How does a nanobody grip a surface where oily side chains lie among acids, bases and exposed backbone? It must cover the greasy parts without stranding polar groups away from water. Here that surface belongs to a Prevotella transglycosylase SLT domain-containing protein.

Target: MMLAFVSTGANAANENDDFDWSPVVDAIIHVESRGNANARNGQYVGVLQMSPTVVKAVNQILKQKGLKRRFSLADRYSVSKSREMFEIFMSYYNPNNSIEKAIRMWKGGTGYSIRATQKYFRKVMQHIDFD

Starting nanobody: QVQLVESGGGVVQPGRSLRLSCAASGSVSSIILMGWYRQAPGKQRELVASIWKKDGRTNYADSVKGRFTISRDNSKNTMYLQMNSLKPEDTAVYYCYAQSYDPYDTSTSGFYEYWGQGTQVTVSS

The predicted pose of the binder on its target:
Amino acid sequence: MMLAFVSTGANAANENDDFDWSPVVDAIIHVESRGNANARNGQYVGVLQMSPTVVKAVNQILKQKGLKRRFSLADRYSVSKSREMFEIFMSYYNPNNSIEKAIRMWKGGTGYSIRATQKYFRKVMQHIDFD
Amino acid sequence: QVQLVESGGGVVQPGRSLRLSCAASGSVSSIILMGWYRQAPGKQRELVASIWKKDGRTNYADSVKGRFTISRDNSKNTMYLQMNSLKPEDTAVYYCYAQSYDPYDTSTSGFYEYWGQGTQVTVSS
């Protein structure tokens, strides 16, 4: 479940988009939806329980990079496109690839509170599987 | 607490090889991810390679794929970066990096990030 705040110039351009988020994303998917690609909770949709705000932020990042590709709200039902949107989001807002920041930011947005995200953070960390 | 010490940097000609080492000490059992970042003058720090402790899964920046190899020697708590076919654009300070998580540390997040002090790699004719 995620709230995101998009701000202009929040991060310097990160030329390396190749960080492998898979172990972290798999853990978040387990906590958020248990892998149900059709999960819905109000405005939150899919395996990652993505809000429309995140899709908008990803499309703004793509526009800033001069890319023409855009994601639709329906793409949140696609597992592969949801993973791709997660990676694009983190490439901009988390350029040092902090696992802690990725998890807390997914729950609490870019202005997350450590205290408010602590229970979620520990839960996700329990589900990180490296195999 | 984890401490990271890099070694193996130097000056080499294009096309040659170097191997960087990063010795980890302290609470090394808590390490879940290690990697190498680099920073060239006037540029942002960028990921070069990373390796997950438990399964050894590796990841590389596009600019170094096929030329660089990250590995670990668990018996020495040491990570390596083998850098082959070096190019002038590989010139940078290379930093060892680790992320750790201690689930038994309930007084904090239990999560920590560590950086080495860096080692200079210079590739020039």
């Amino acid at each position: 479940m995620m709230l995101a705040f998009v701000s202009t110039g929040a991060n310097a351009a990160n030329e390396n988009d190749d960080f492998d988020w898979s172990p972290v994303v798999d853990a978040i998917i387990h906590v958020e939806s248990r892998g149900n690609a059709n999960a819905r909770n109000g405005q939150y949709v899919g395996v990652l329980q993505m809000s429309p705000t995140v899709v908008k932020a990803v499309n703004q990042i793509l526009k800033q990079k001069g890319l023409k590709r855009r994601f639709s709200l329906a793409d949140r039902y696609s597992v592969s496109k949801s993973r791709e949107m997660f990676e694009i989001f983190m490439s901009y807002y988390n350029p040092n690839n902090s696992i802690e920041k990725a998890i807390r930011m997914w729950k609490g947005g870019t202005g997350y509170s450590i205290r408010a995200t602590q229970k979620y953070f520990r839960k996700v960390m329990q589900h990180i599987d490296f195999d | 607490q984890v401490q990271l010490v890099e070694s193996g940097g130097g000056v080499v000609q294009p096309g040659r090889s170097l191997r960087l080492s990063c010795a980890a000490s302290g609470s090394v059992s808590s390490i879940i991810l290690m990697g190498w970042y680099r920073q060239a003058p006037g540029k942002q720090r960028e990921l070069v390679a990373s390796i997950w402790k438990k399964d050894g899964r590796t990841n590389y920046a596009d600019s170094v794929k096929g030329r660089f190899t990250i590995s670990r020697d668990n018996s020495k708590n040491t990570m390596y970066l083998q850098m082959n076919s070096l190019k002038p654009e590989d010139t940078a300070v290379y930093y060892c990096y680790a992320q750790s998580y201690d689930p038994y540390d309930t007084s904090t997040s239990g999560f920590y990030e560590y950086w080495g002090q860096g080692t200079q790699v210079t590739v020039s004719s």

Every structure and effect described is computed, not measured. Numbering runs sequentially along each chain, without an antibody scheme. Changed residues are the binder's, and the partners they touch are the target's. Each round is compared with the working design, the best so far.

## Round 1

Q: Trp52 touches target Pro23, Ile99 and Phe130; Tyr101 touches Phe121 and Met125. Does Trp52Met + Tyr101Glu improve recognition?

A: No, predicted recognition worsens greatly. No reliable pose emerges, perhaps because two hydrophobic patches lose their aromatic cover.

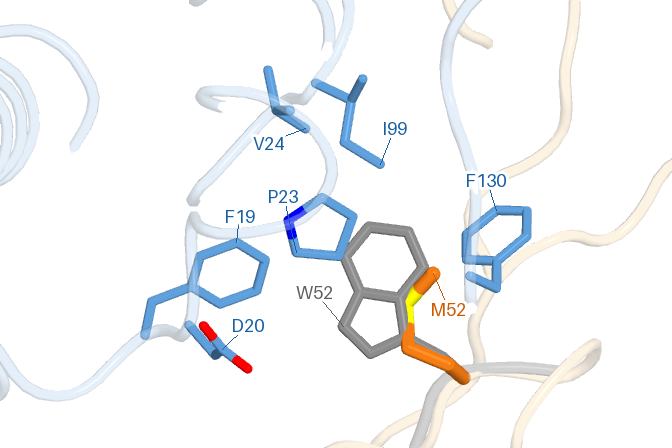
Trp52Met on the earlier pose near target Pro23, Ile99 and Phe130, with the old side chain gray, the new orange and the target blue. The close-ups each come from a single predicted structure, whose polar contacts are dashed; only those that persist from model to model count as bonds in the text.

## Round 2

Q: Ile32 touches target Ile99 and Phe130, Gln99 hydrogen-bonds to the Asn97 and Ile99 backbone, and Phe111 covers Ile99, Glu100 and Phe121. Is Ile32Phe + Gln99Thr + Phe111Lys better, worse or tied?

A: Worse, as modelled. The pose shifts and Phe32 reaches further, but Thr99 lacks the backbone bonds and Lys111 disengages, probably outweighing that gain.

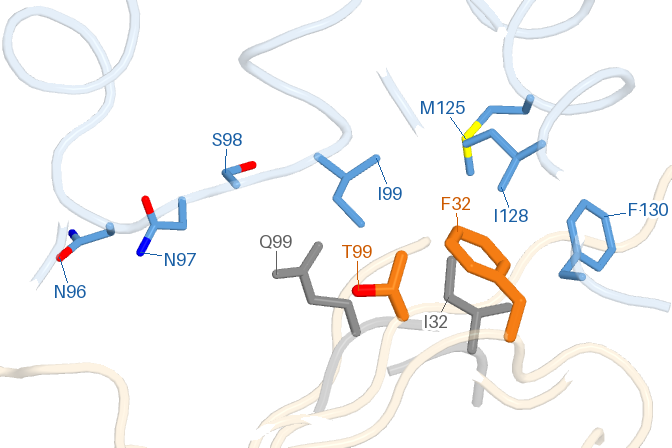
Ile32Phe + Gln99Thr near target Asn97, Ile99 and Phe130.

## Round 3

Q: Val28 has no stable partner, and Leu33 touches target Phe19. What happens to binding with Val28Ile + Leu33Val?

A: Predicted binding increases, and both changes stay. Their contacts are unchanged, but binder Trp52 gains a bond to the Asp20 backbone and binder Tyr101 reaches Phe130. The smaller valine may let its neighbours settle.

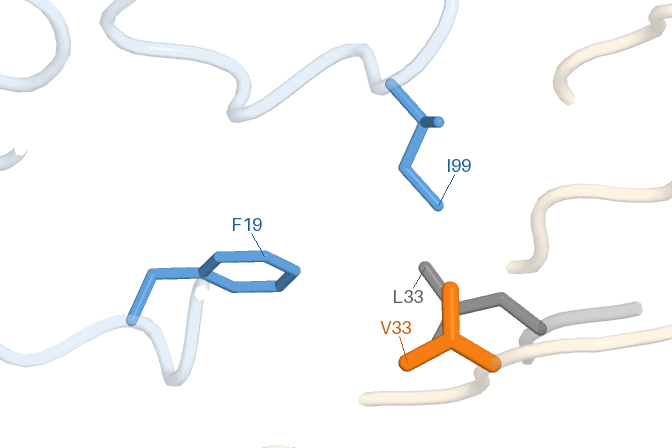
Leu33Val near target Phe19 and Ile99.

## Round 4

Q: Arg57 pairs with target Asp20 and touches Pro23; Tyr101 covers Phe121, Met125 and Phe130. Could you check whether Arg57Gly + Tyr101His is the better binder?

A: It is predicted to be poorer. Gly57 loses the salt bridge and His101 keeps only Met125; either loss could be responsible.

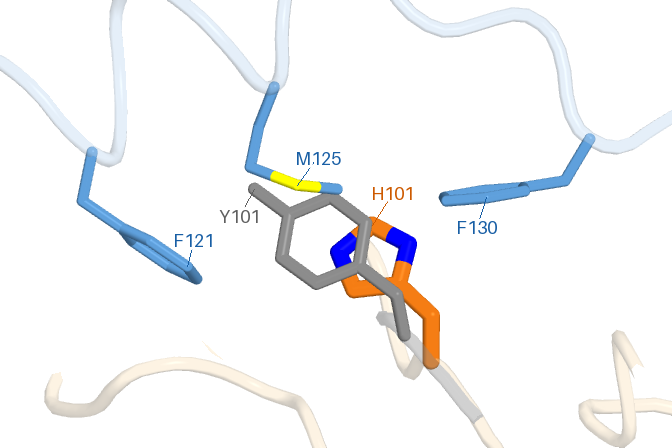
Tyr101His near target Phe121, Met125 and Phe130.

## Round 5

Q: Trp52 spans target Phe19, Pro23, Val24 and Ile99 and bonds to Asp20, Tyr101 covers the Met125 patch, and Ser109 bonds to Glu100. Does Trp52Phe + Tyr101Phe + Ser109Asp bind better?

A: No, computed binding is far worse. Phe52 retains only Pro23, and Phe101 only Met125. Asp109 pairs with Arg104 but sits near acidic Glu100. Reduced aromatic coverage is a likely cause.

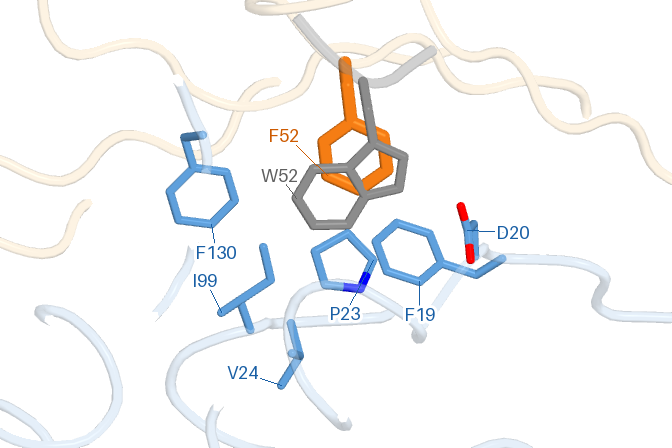
Trp52Phe near target Phe19, Pro23 and Ile99.

## Round 6

Q: Asp55 lacks a steady partner, Tyr97 bonds to target Asn96's backbone, and Phe111 touches Ile99, Glu100, Phe121 and Met125. Is Asp55Lys + Tyr97Gly + Phe111Tyr beneficial, detrimental or neutral?

A: Beneficial in the prediction, so all three carry forward. Gly97 loses its contact, Lys55 takes over binder Lys54's salt bridge to Asp129, and Tyr111 hydrogen-bonds to Ser98 and the Ile99 backbone. Adding a hydroxyl while keeping the ring plausibly helps.

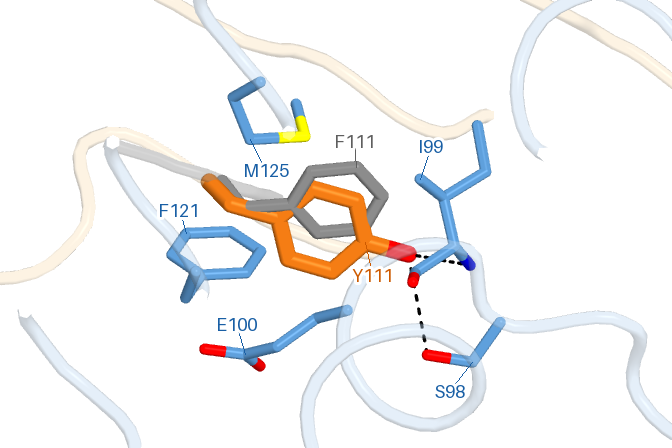
Phe111Tyr near target Ser98, Ile99 and Phe121.

## Round 7

Q: Ile32 touches target Ile99 and Phe130, Ser50 touches Phe19, and Glu113 bonds to Ser98. Does Ile32Met + Ser50Arg + Glu113Ser improve recognition?

A: No, predicted recognition falls sharply. In a shifted pose, Met32 meets Met125, Arg50 extends to Asn97 and Ile99, and Ser113 lets go. Arginine's bulk may displace the binder.

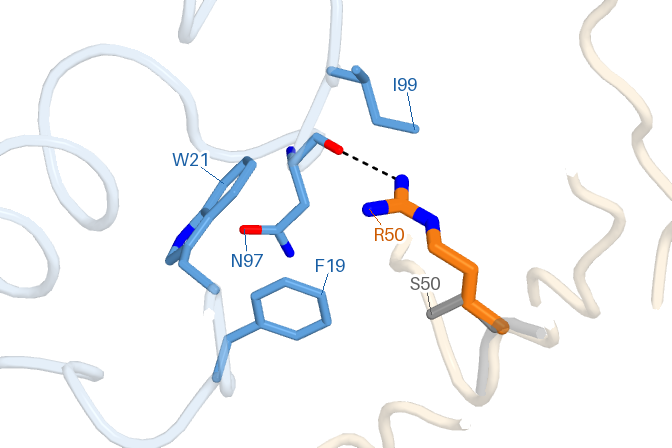
Ser50Arg near target Phe19, Asn97 and Ile99, with the old binder laid onto the new pose.

## Round 8

Q: Trp52 spans target Phe19, Asp20, Pro23, Ile99 and Phe130; Glu113 bonds to Ser98. Is Trp52Leu + Glu113Asn better, worse or tied?

A: Far worse, as computed. Leu52 reaches only Phe130, and Asn113 grazes Ser98. Leucine seems too small to replace the indole ring.

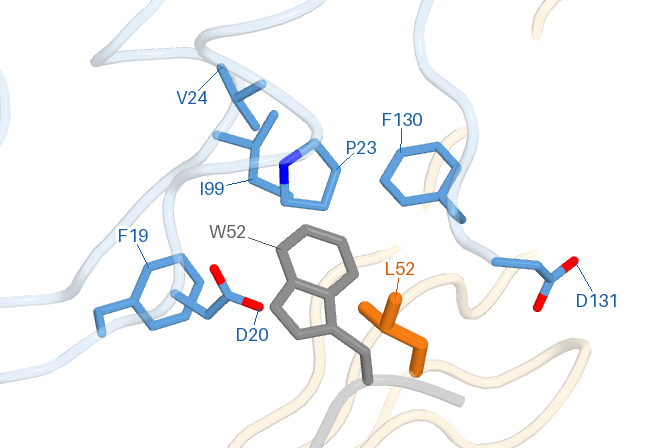
Trp52Leu near target Phe19, Pro23 and Phe130.

## Round 9

Q: Gln99 bonds to the target's Asn97 and Ile99 backbone, Thr108 has no regular contact, and Ser109 touches Phe121. What happens with Gln99Tyr + Thr108Gln + Ser109Leu?

A: Predicted binding decreases greatly. Without a dependable pose, losing glutamine's backbone bonds is only a possible explanation.

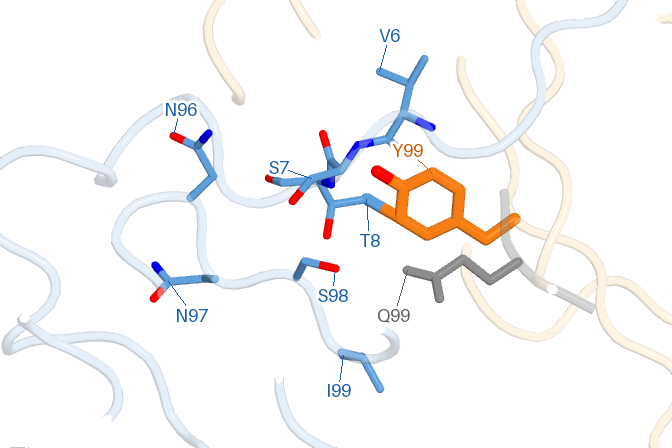
Gln99Tyr with target Asn97, Ser98 and Ile99.

## Round 10

Q: Trp52 covers the patch around target Pro23; Tyr111 bonds to Ser98 and Ile99. Would Trp52Arg + Tyr111Lys be the better binder?

A: No, it is predicted to be much poorer. No convincing pose forms; flexible cations probably substitute badly for rings on hydrophobic surface.

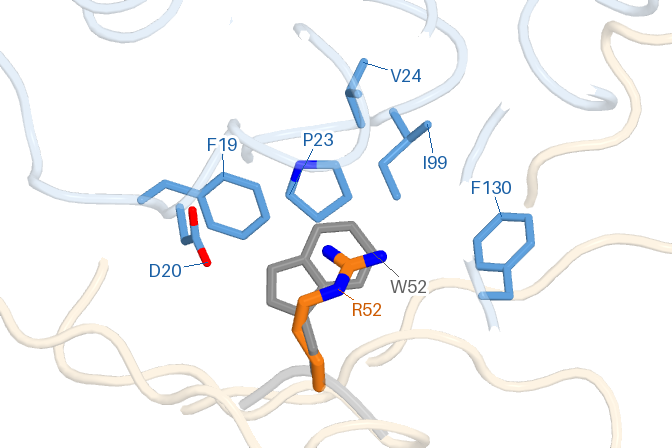
Trp52Arg on the earlier pose, near target Pro23, Ile99 and Phe130.

## Round 11

Q: Ser50 rests against target Phe19, and Ser109 against Phe121. Does Ser50Ala + Ser109Asp bind better?

A: Yes, modelled binding goes up, and both are kept. Ala50 retains Phe19, while Asp109 forms salt bridges with Arg104 and Arg122 and hydrogen-bonds to Gln118. Charge pairing likely helps; in round 5, the accompanying aromatic changes may have masked it.

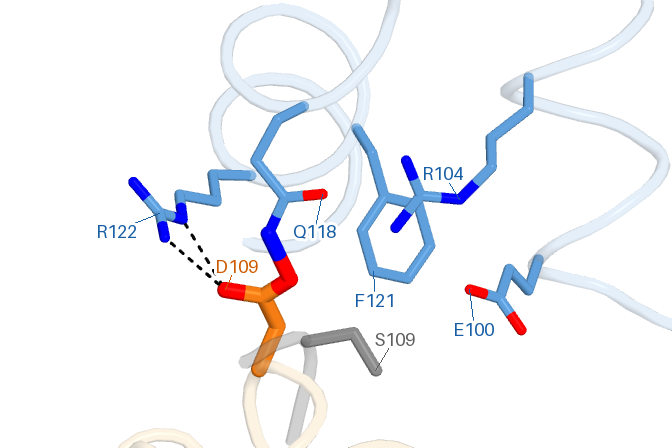
Ser109Asp near target Arg104, Gln118 and Arg122.

## Round 12

Q: Asp109 pairs with target Arg104 and Arg122; Tyr111 bonds to the Ile99 backbone. Is Asp109Gly + Tyr111Phe beneficial, detrimental or neutral?

A: Detrimental, by prediction. Gly109 only brushes Gln118 and Phe121, and Phe111 packs without the hydrogen bond, suggesting that these polar links matter.

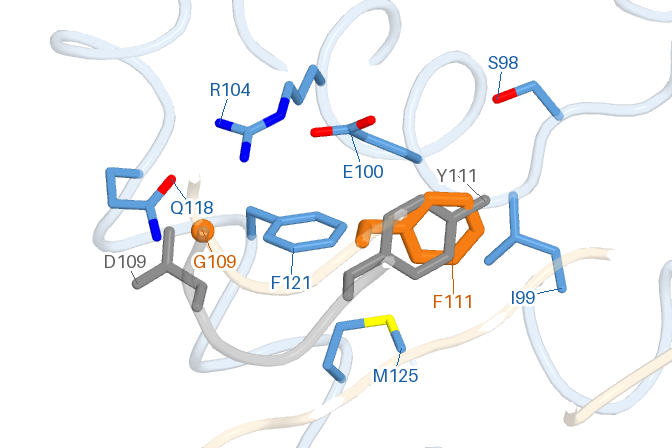
Asp109Gly + Tyr111Phe near target Ile99, Arg104 and Phe121.

## Round 13

Q: Asn59 touches target Asp20; Tyr101 touches Met125 and Phe130. Does Asn59His + Tyr101Asn improve recognition?

A: No, computed recognition worsens greatly. The pose is too uncertain for contacts to explain why.

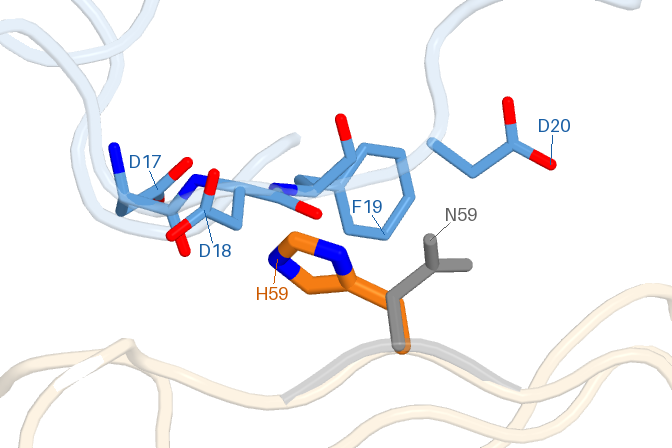
Asn59His on the earlier pose, near target Asp18 and Asp20.

## Round 14

Q: Ala50 touches target Phe19, Arg57 pairs with Asp20, and Tyr111 bonds to Ile99. Is Ala50Arg + Arg57Ser + Tyr111Phe better, worse or tied?

A: Far worse, as predicted. The salt bridge and hydrogen bond vanish. Arg50 still meets Phe19, but binder Val33 no longer does, which suggests crowding.

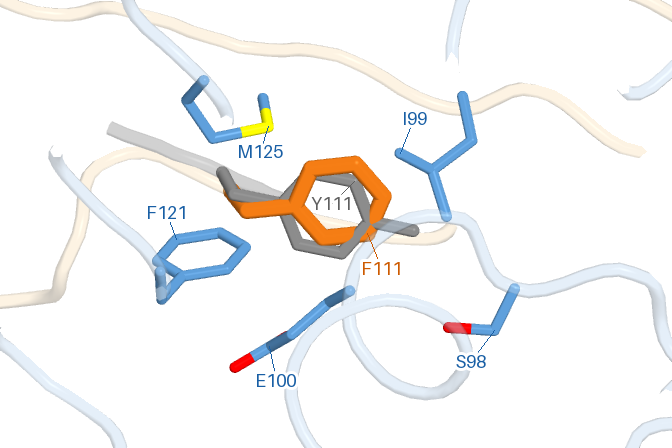
Tyr111Phe near target Ile99, Phe121 and Met125.

## Round 15

Q: Ala50 sits on target Phe19, and Tyr101 on Met125 and Phe130. What happens with Ala50Leu + Tyr101Asn?

A: Expected binding drops steeply. Asn101 keeps only Met125. Leu50 touches Phe19 while binder Val33 and Trp52 lose it, so both crowding and the missing ring may contribute.

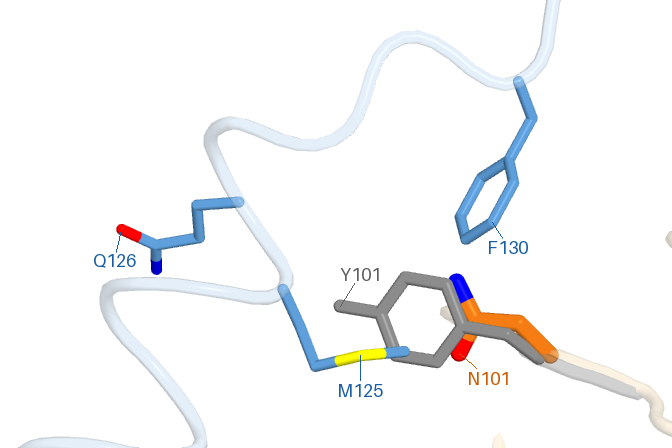
Tyr101Asn near target Met125, Gln126 and Phe130.

## Round 16

Q: Ala50 touches target Phe19; Tyr111 covers Ile99, Glu100 and Phe121. Could you check whether Ala50Tyr + Tyr111Pro is the better binder?

A: It is modelled as poorer. The pose shifts, Pro111 loses contact, and Tyr50 bonds to the Asp20 backbone in place of binder Trp52. That exchange probably cannot repay the lost packing.

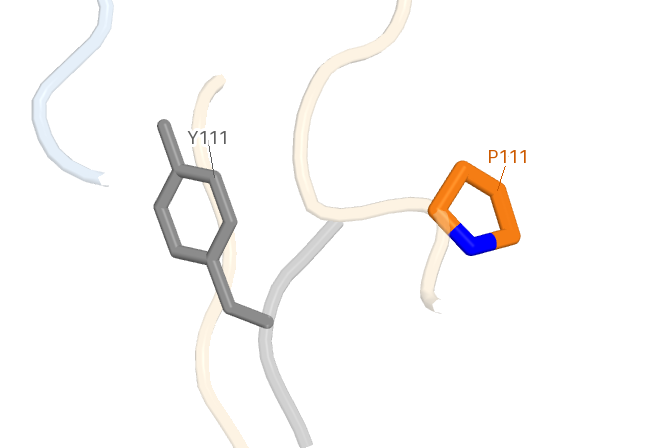
Tyr111Pro, with the old binder laid onto the new pose and no target residue close enough to draw.

## What the target wants

The best design comes from round 11 and is predicted to be far better than the start. It carries Val28Ile + Leu33Val + Ser50Ala + Asp55Lys + Tyr97Gly + Ser109Asp + Phe111Tyr.

Final nanobody: QVQLVESGGGVVQPGRSLRLSCAASGSISSIIVMGWYRQAPGKQRELVAAIWKKKGRTNYADSVKGRFTISRDNSKNTMYLQMNSLKPEDTAVYYCGAQSYDPYDTSTDGYYEYWGQGTQVTVSS

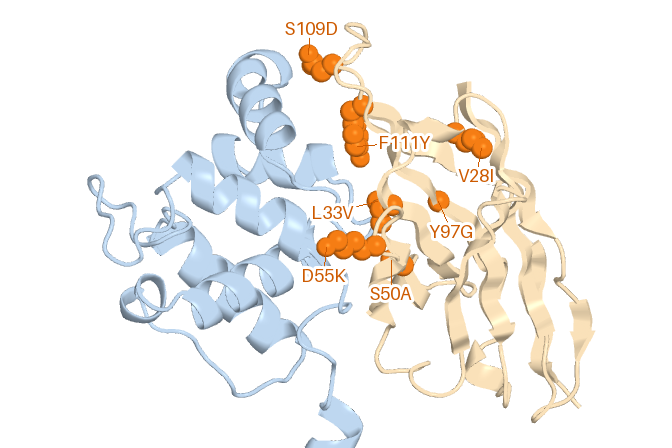
The final complex, with the target pale blue, the binder pale orange and changed side chains as orange spheres.

The predictions favor an aromatic core: binder Trp52 across target Phe19, Pro23, Ile99 and Phe130, Tyr101 on Met125 and Phe130, and Tyr111 on Ile99 and Phe121. Around it they favor matched polar groups: binder Gln99 and Tyr111 bonding to backbone, Glu113 to Ser98, Arg57 facing Asp20, and Asp109 facing Arg104 and Arg122. Beside target Phe19, they prefer the binder's compact Val33 and Ala50.

They disfavor bulk at binder position 50, replacing Trp52 or Tyr101, removing the ring at 111, and stripping those polar links. Every round combines changes, so each single-position preference remains an inference.